# Side chains at work: a minibinder against an IrrE-like protein

The starting design is a 65-residue helical minibinder that rests two helices against an IrrE N-terminal-like domain-containing protein from Bacilli. All structures and binding effects here are computed, and none has been tested in the lab.

Target: MTYDRLIMEYPHIKIIEKVLPKGLPGLYYDNVIEIDKFIDKYEKHCILAEELGHYETTYGDITDLNDMRSVKLELIARRWGYEKIVSLDQLIDCYEKGQTTLEEVCTNLEVTPEYLKNVIDYYIEKYGLFKLHKEYRITFEPLSIKRVEKED

Starting binder: MDPRIKALVDRFYRRGDSQELVVDIFRFIVEEAGLNEEGKEELRRLVRAVFSDYPESLFEELAKI

In silico complex, binder last:
């Protein structure tokens, strides 16, 4: 999913670019997400997905696990972002467009190489070395997508 | 409290930030909220309570801001 499409899915959130402290690329409060003005566009996209992950996954009643909240909530929000902007369907779509190298996938999905590596590592942890998804076999290391034939 | 400033202060409770990031967030809050010396000292006490296991050099840097 591209940066502009992600923004358009959240018309009720004010997404703005501002100067932020070094090392703090994003900040959310109320219905506002601030993204550091001076990071590159693909990094902005990755940070927006993470901030929306905080918005989506911390929205609700989380009362009795406050002590574990910082680490667990960060992981949940980050993984939400991974599946939101680098979904299995979006990886298949890249393949169907002939975009099969990691560089081509990063360009099409507007993500950094480091972000894509982290997503792939997450999918390996979740699914193992491959996943059957619809009519495709998605292998994660190295990233490869093949259409599989149904047997009668 | 201004929700933006509150979000910056709440960032301290996430822990795991480098000393450099803690100092940069502190300086940013001081500037954006326009803290006077009483407000700065209150924020220093908060940072010391949260980051008590950090080197004393952190708190020496905050005292200069």
């Amino acid at each position: 999913m591209t940066y502009d499409r992600l923004i358009m899915e959240y018309p009720h959130i004010k997404i703005i670019e501002k100067v932020l402290p070094k090392g703090l690329p994003g900040l959310y409060y109320d219905n506002v997400i601030e993204i550091d003005k001076f990071i590159d566009k693909y990094e902005k996209h990755c940070i927006l997905a993470e901030e929306l992950g905080h918005y989506e996954t911390t929205y609700g009643d989380i009362t009795d696990l406050n002590d574990m909240r910082s680490v667990k909530l960060e992981l949940i929000a980050r993984r939400w972002g991974y599946e939101k902007i680098v979904s299995l369907d979006q990886l298949i779509d890249c393949y169907e467009k002939g975009q099969t190298t990691l560089e081509e996938v990063c360009t099409n999905l507007e993500v950094t190489p480091e972000y894509l590596k982290n997503v792939i590592d997450y999918y390996i942890e979740k699914y193992g070395l491959f996943k059957l998804h619809k009519e495709y076999r998605i292998t994660f290391e190295p990233l490869s997508i093949k259409r599989v034939e149904k047997e009668d | 409290m201004d929700p933006r400033i509150k979000a910056l202060v709440d960032r301290f409770y996430r822990r795991g930030d480098s000393q450099e990031l803690v100092v940069d967030i502190f300086r940013f809050i001081v500037e954006e909220a326009g803290l006077n010396e009483e407000g700065k000292e209150e924020l220093r006490r908060l940072v010391r309570a949260v980051f008590s296991d950090y080197p004393e050099s952190l708190f020496e840097e905050l005292a200069k801001i």

Helix 1 makes most of the contacts. Its Ala7, Leu8 and Arg11 cover the target's Leu24, Leu27 and Tyr29, while its Arg4 and Arg14 form salt bridges with target Glu34 and Glu74. From helix 2, Leu21, Ile25 and Phe28 lean on the target loop from Leu20 to Gly23.

## Tryptophan in place of Phe28

The binder's Phe28 rests on target Leu20 and Pro21. The tryptophan mutant comes out far behind the start in the prediction. It has no reliable pose, so contacts cannot explain the loss.

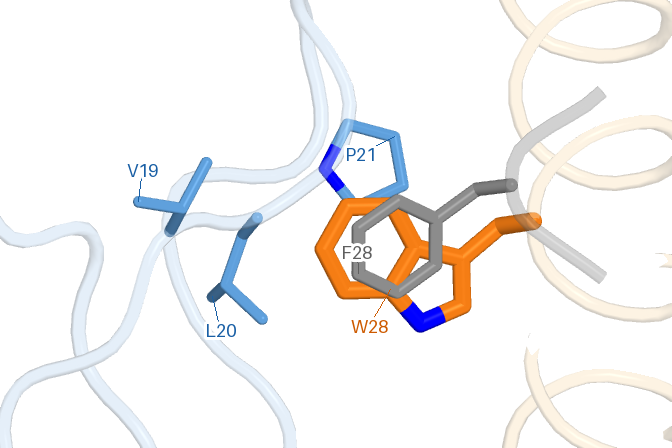
Tryptophan in place of Phe28 near target Leu20 and Pro21, with the old side chain gray, the new one orange and target residues blue. Only one of the repeated predictions is pictured each time, with dashes for its possible hydrogen bonds; only those that persist from model to model count as bonds in the text.

## Leucine in place of Ile25

Ile25, on binder helix 2, touches target Pro21. Leucine comes out ahead, making this the running best. It keeps that contact, but the binder shifts, and its Arg11 gains a salt bridge to target Glu51 and a hydrogen bond to the Gly26 backbone. The different branching may let helix 1 seat better.

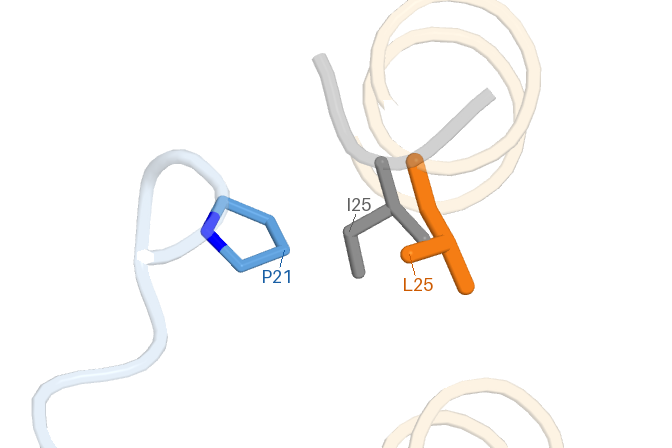
Leucine in place of Ile25 beside target Pro21.

## Histidine in place of Arg11, tryptophan in place of Phe28

The binder's Arg11 now reaches target Leu24, Gly26, Glu51, His54 and Glu74, and its Phe28 covers target Val19 through Pro21. This mutant falls behind. Histidine keeps only Leu24, and tryptophan misses Val19. Lost salt bridges are a plausible cause, though neither mutation is isolated.

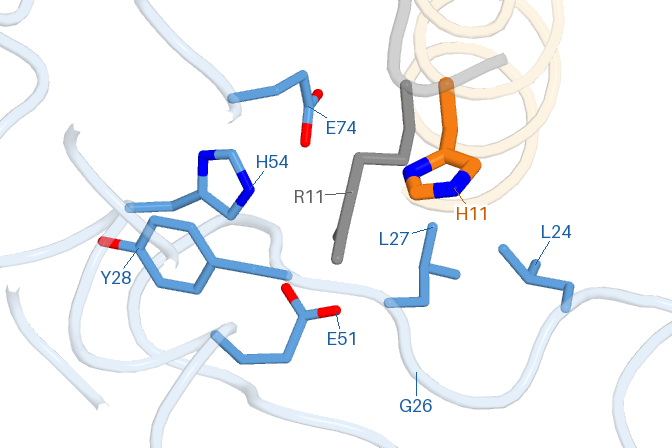
Histidine in place of Arg11 near target Leu24, Glu51 and Glu74.

## Lysine in place of Leu25, asparagine in place of Val50

In the binder, Leu25 sits on target Pro21, while Val50 has no steady partner. The prediction puts the pair far behind. Lysine only grazes the target loop and asparagine finds no lasting contact, suggesting that the nonpolar contact with Pro21 matters.

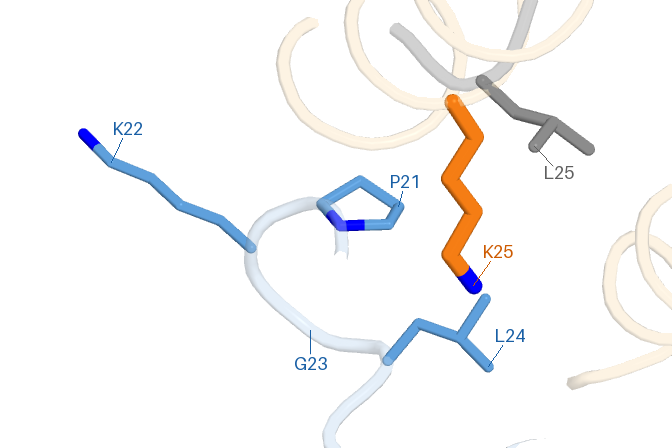
Lysine in place of Leu25 beside target Pro21 through Leu24.

## Asparagine in place of Arg4, glutamine in place of Arg14

The binder's Arg4 pairs with target Glu34, and its Arg14 lies against target Ile62, Ser70 and Glu74. This mutant trails by a wide margin, with no dependable pose. Removing positive charges that face glutamates may be responsible.

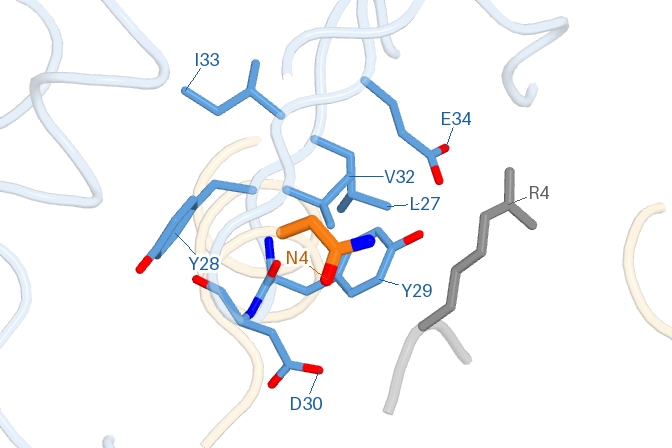
Asparagine in place of Arg4, overlaid on the earlier pose, near target Tyr29 and Glu34.

## Glutamine in place of Arg14, leucine in place of Arg15

Next to Arg14, the binder's Arg15 touches target Leu24 and hydrogen-bonds to the Gly23 backbone. The mutant comes out about level and is not kept. Glutamine hydrogen-bonds to target Glu74, while leucine just brushes Gly23. Since glutamine is tolerated here, suspicion for the previous loss falls on binder position 4.

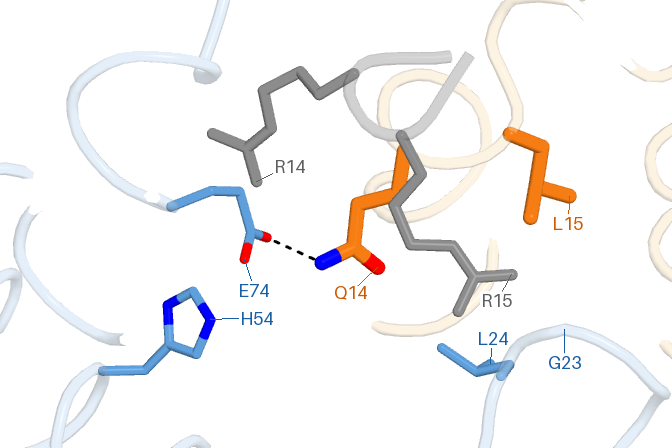
Glutamine and leucine in place of Arg14 and Arg15 near target Gly23 and Glu74, with the old binder overlaid on the new pose.

## Histidine in place of Phe28

The binder's Phe28 spans target Val19, Leu20 and Pro21. Histidine lands far behind in the prediction and cannot be placed with confidence. A polar ring probably suits this nonpolar patch poorly.

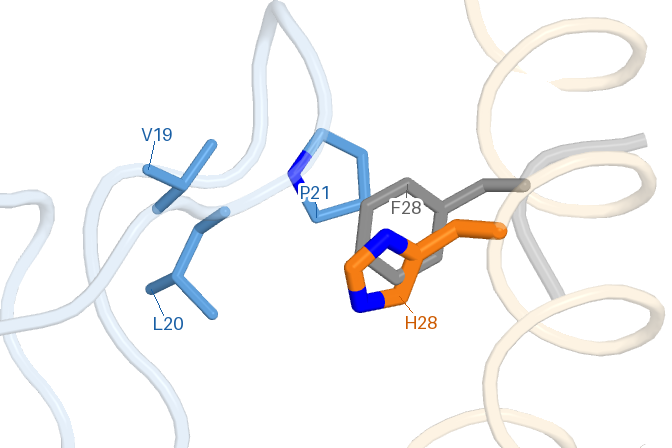
Histidine in place of Phe28 near target Val19, Leu20 and Pro21.

## Tyrosine in place of Leu8, asparagine in place of Asp10

On helix 1, Leu8 contacts target Pro21 and Leu27, and Asp10 meets target Thr63. Together the mutations fall far behind. Tyrosine's rigid ring might crowd the site, but there is no trustworthy pose to confirm it.

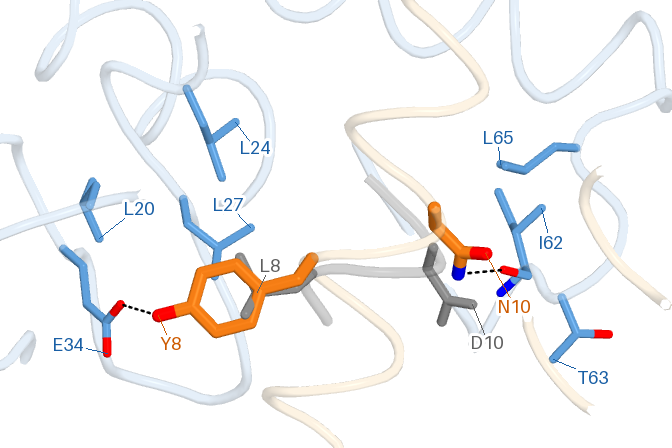
Tyrosine and asparagine in place of Leu8 and Asp10 near target Leu27 and Thr63.

## Leucine in place of Phe28

This mutation removes the binder's aromatic ring from target Val19 through Pro21. It comes out behind. The pose shifts and leucine reaches only Pro21, so it seems too small to cover the patch.

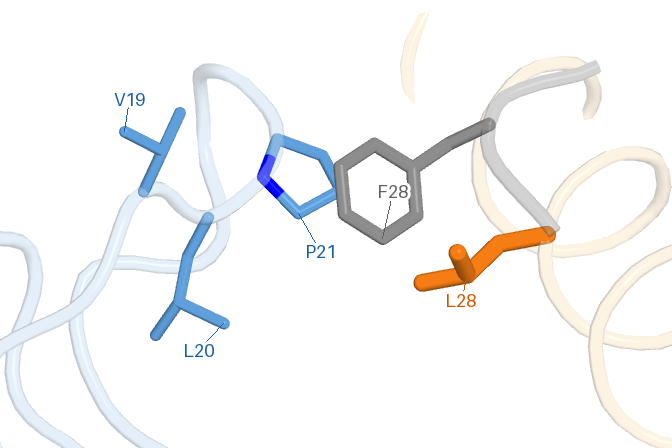
Leucine in place of Phe28 near target Val19, Leu20 and Pro21.

## Methionine in place of Phe12, tyrosine in place of Glu32

The binder's Phe12 lies on target Pro21 and Leu24, while its Glu32 skims target Val19. The mutant finishes far behind. Neither new side chain holds a steady contact, and losing the ring against the loop is a likely cost.

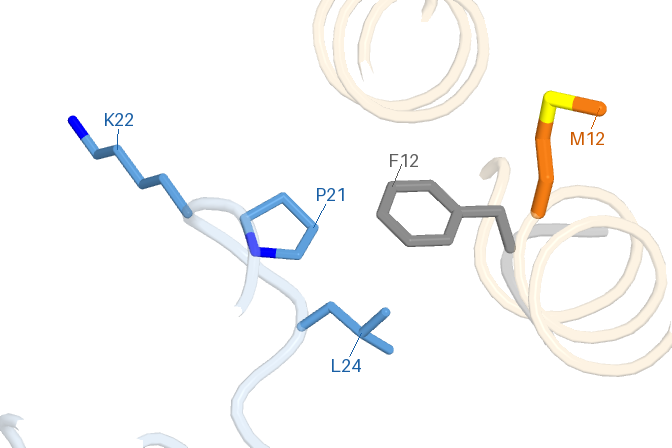
Methionine in place of Phe12 near target Pro21, Lys22 and Leu24.

## Methionine in place of Leu21, valine in place of Phe28

On helix 2, Leu21 grazes target Lys22 and Phe28 covers target Val19 through Pro21. The prediction leaves this pair far behind. In a shifted pose, methionine meets target Gly23 and valine keeps only Pro21, again suggesting that binder position 28 needs size.

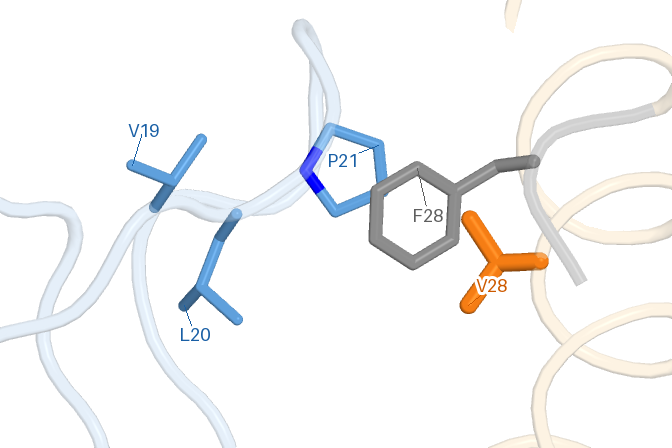
Valine in place of Phe28 near target Val19, Leu20 and Pro21.

## Alanine in place of Asp10, tryptophan in place of Phe28

The binder's Asp10 touches target Thr63, and its Phe28 still covers the loop. This mutant comes out ahead, and both mutations join Leu25 in the running best.

Tryptophan rests on target Leu20 and Pro21. The binder's Ala10 and Val9 settle against target Met68, while its Tyr13 and Arg14 hydrogen-bond to target Arg69 and the Asp67 backbone. Shedding a charge may let helix 1 approach Met68. Tryptophan's earlier losses point toward alanine as the helpful change, but no mutant tests it alone.

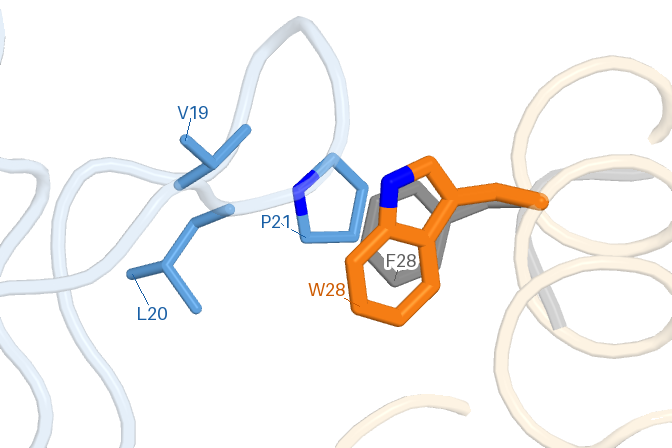
Tryptophan in place of Phe28 near target Val19, Leu20 and Pro21.

## Threonine in place of Arg11, glutamate in place of Tyr13

The binder's Arg11 bridges target Glu51 and Glu74, and its Tyr13 bonds to target Arg69. Replacing both puts the mutant far behind. Threonine touches only target Leu24, and glutamate scarcely meets Arg69 despite the opposite charge. Both may lack the reach.

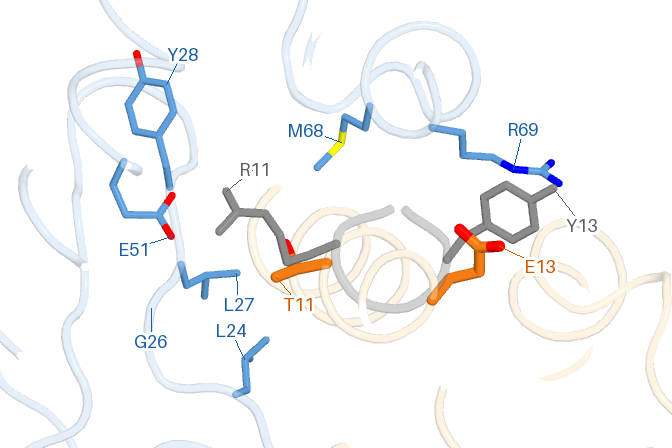
Threonine and glutamate in place of Arg11 and Tyr13 near target Leu24, Glu51 and Arg69.

## Serine in place of Ala7, phenylalanine in place of Arg11

The binder's Ala7 sits on target Leu27, one helical turn from Arg11 and its salt bridges. The pair drops far behind in the prediction. Serine adds a hydrogen bond to the target's Tyr28 backbone, but phenylalanine retains only target Leu24. Bulk apparently cannot replace arginine's polar network.

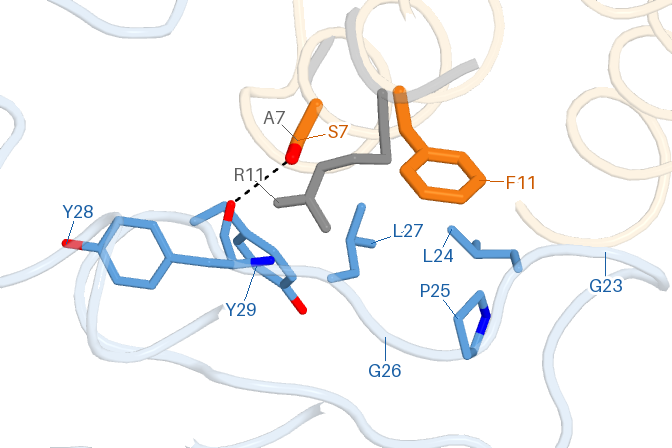
Serine and phenylalanine in place of Ala7 and Arg11 near target Leu24, Leu27 and Tyr28.

## Lysine in place of Pro3, methionine in place of Leu8

The binder's Pro3 now touches target Asp30, and its Leu8 contacts target Pro21 and Leu27. The mutant moves ahead and becomes the running best. Lysine forms a salt bridge with Asp30, while methionine keeps leucine's partners. The new charge pair could explain the gain, though methionine's flexibility may contribute.

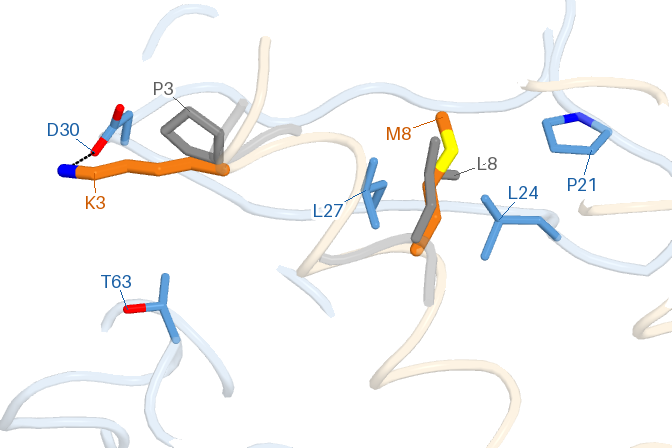
Lysine and methionine in place of Pro3 and Leu8 near target Pro21, Leu27 and Asp30.

## Valine in place of Arg4, methionine in place of Ala7

The binder's Arg4 lies on target Tyr29 and pairs with Glu34, while its Ala7 meets target Leu27. This mutant comes out far behind. Valine keeps only Tyr29, methionine moves to target Tyr29 and Ile62, and binder Lys3 loses its packing against target Asp30. Both the missing salt bridge and added bulk could hurt.

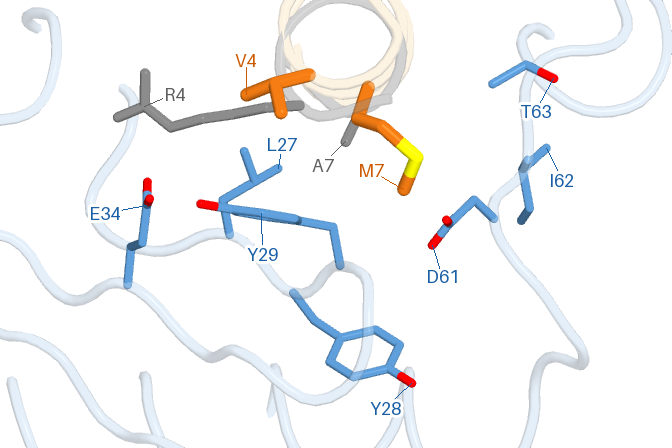
Valine and methionine in place of Arg4 and Ala7 near target Tyr29, Glu34 and Ile62.

## Glutamate in place of Arg14

The binder's Arg14 pairs with target Glu74 and hydrogen-bonds to the backbone of Asp67 and Met68. Reversing its charge sets the mutant behind. Those bonds disappear, and glutamate sits near Glu74, where the like charges probably repel.

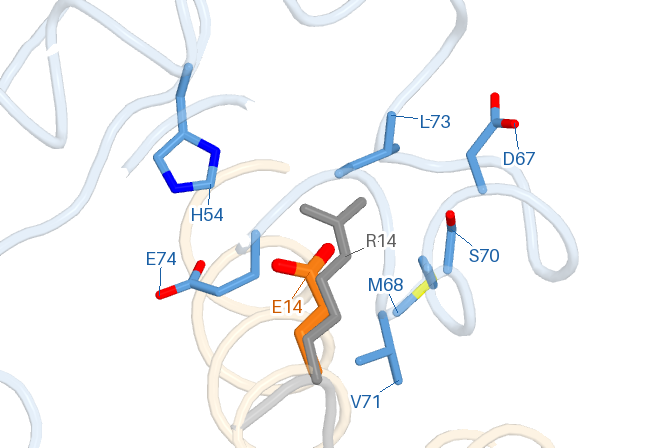
Glutamate in place of Arg14 near target Asp67, Met68 and Glu74.

## Methionine in place of Val9, leucine in place of Arg11

On helix 1, Val9 contacts target Met68, and Arg11 bonds to target Gly26, Glu51, His54 and Glu74. The prediction places this mutant behind. Methionine hardly reaches Met68, and leucine holds only target Leu24. The lost polar network is again a likely cause.

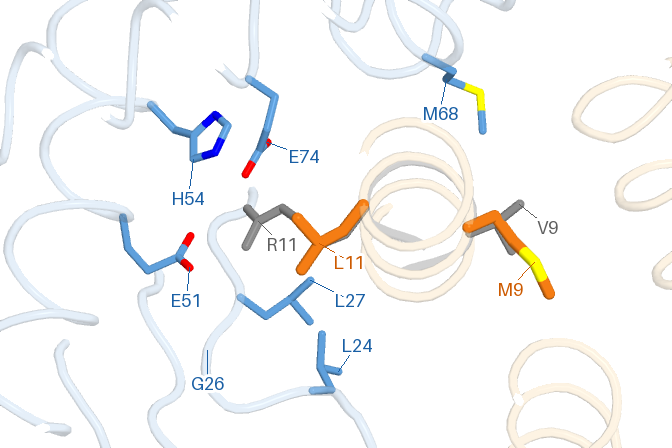
Methionine and leucine in place of Val9 and Arg11 near target Leu24, Glu51 and Met68.

## Methionine in place of Phe12, glutamate in place of Ser52

The binder's Phe12 rests on target Leu24, and its loop residue Ser52 hydrogen-bonds to target Arg69. The pair ends up behind. Glutamate gains a salt bridge to Arg69, but methionine merely brushes target Lys22, so the lost ring contact may outweigh the gain.

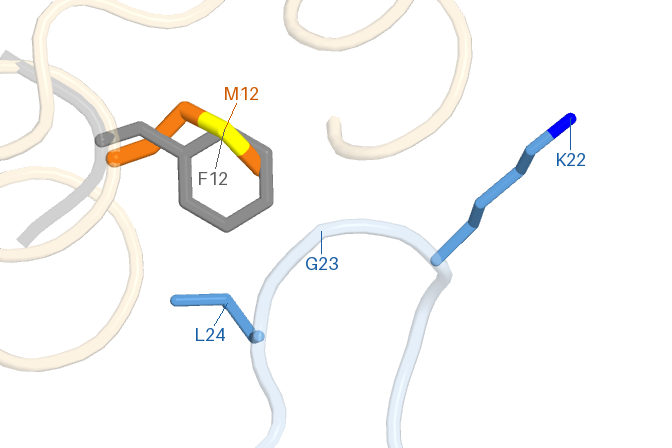
Methionine in place of Phe12 near target Lys22, Gly23 and Leu24.

## What this target wants

The best design carries Lys3, Met8, Ala10, Leu25 and Trp28. It comes out far ahead of the start in the prediction, with a confidently modeled interface.

Final binder: MDKRIKAMVARFYRRGDSQELVVDLFRWIVEEAGLNEEGKEELRRLVRAVFSDYPESLFEELAKI

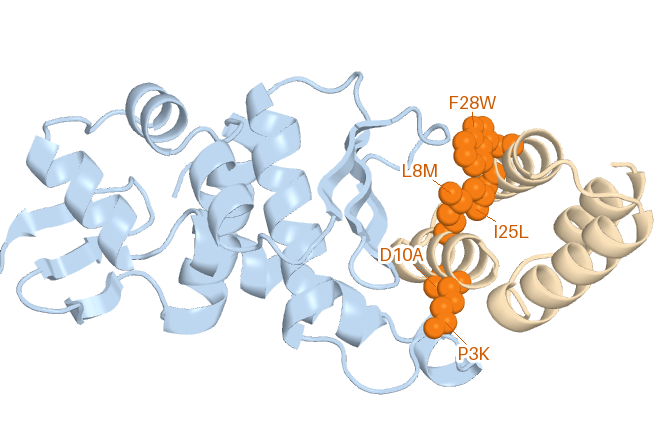
The final complex, with the target pale blue, the binder pale orange and side chains that differ from the start as orange spheres.

The predictions favor positive charges along helix 1: Lys3 facing target Asp30, Arg4 facing Glu34, and Arg11 reaching Glu51 and Glu74. Every mutant lacking Arg4 or Arg11 falls behind, although each carries a second mutation. Binder position 14 appears to tolerate glutamine, but disfavors glutamate.

Against the target's Leu20 to Leu27 stretch, they favor nonpolar binder residues: a small alanine at 7, methionine or leucine at 8, phenylalanine at 12, leucine at 25 and a large aromatic at 28, where tryptophan comes out ahead only alongside Ala10. The binder's Val9 and Ala10 offer a compact nonpolar surface to target Met68.

The predictions argue against stripping the arginines at 4 and 11, removing the ring at 12, putting a charge at 25, or making position 28 small or polar. In these models, an extra hydrogen bond or salt bridge elsewhere does not make up for losing a central contact.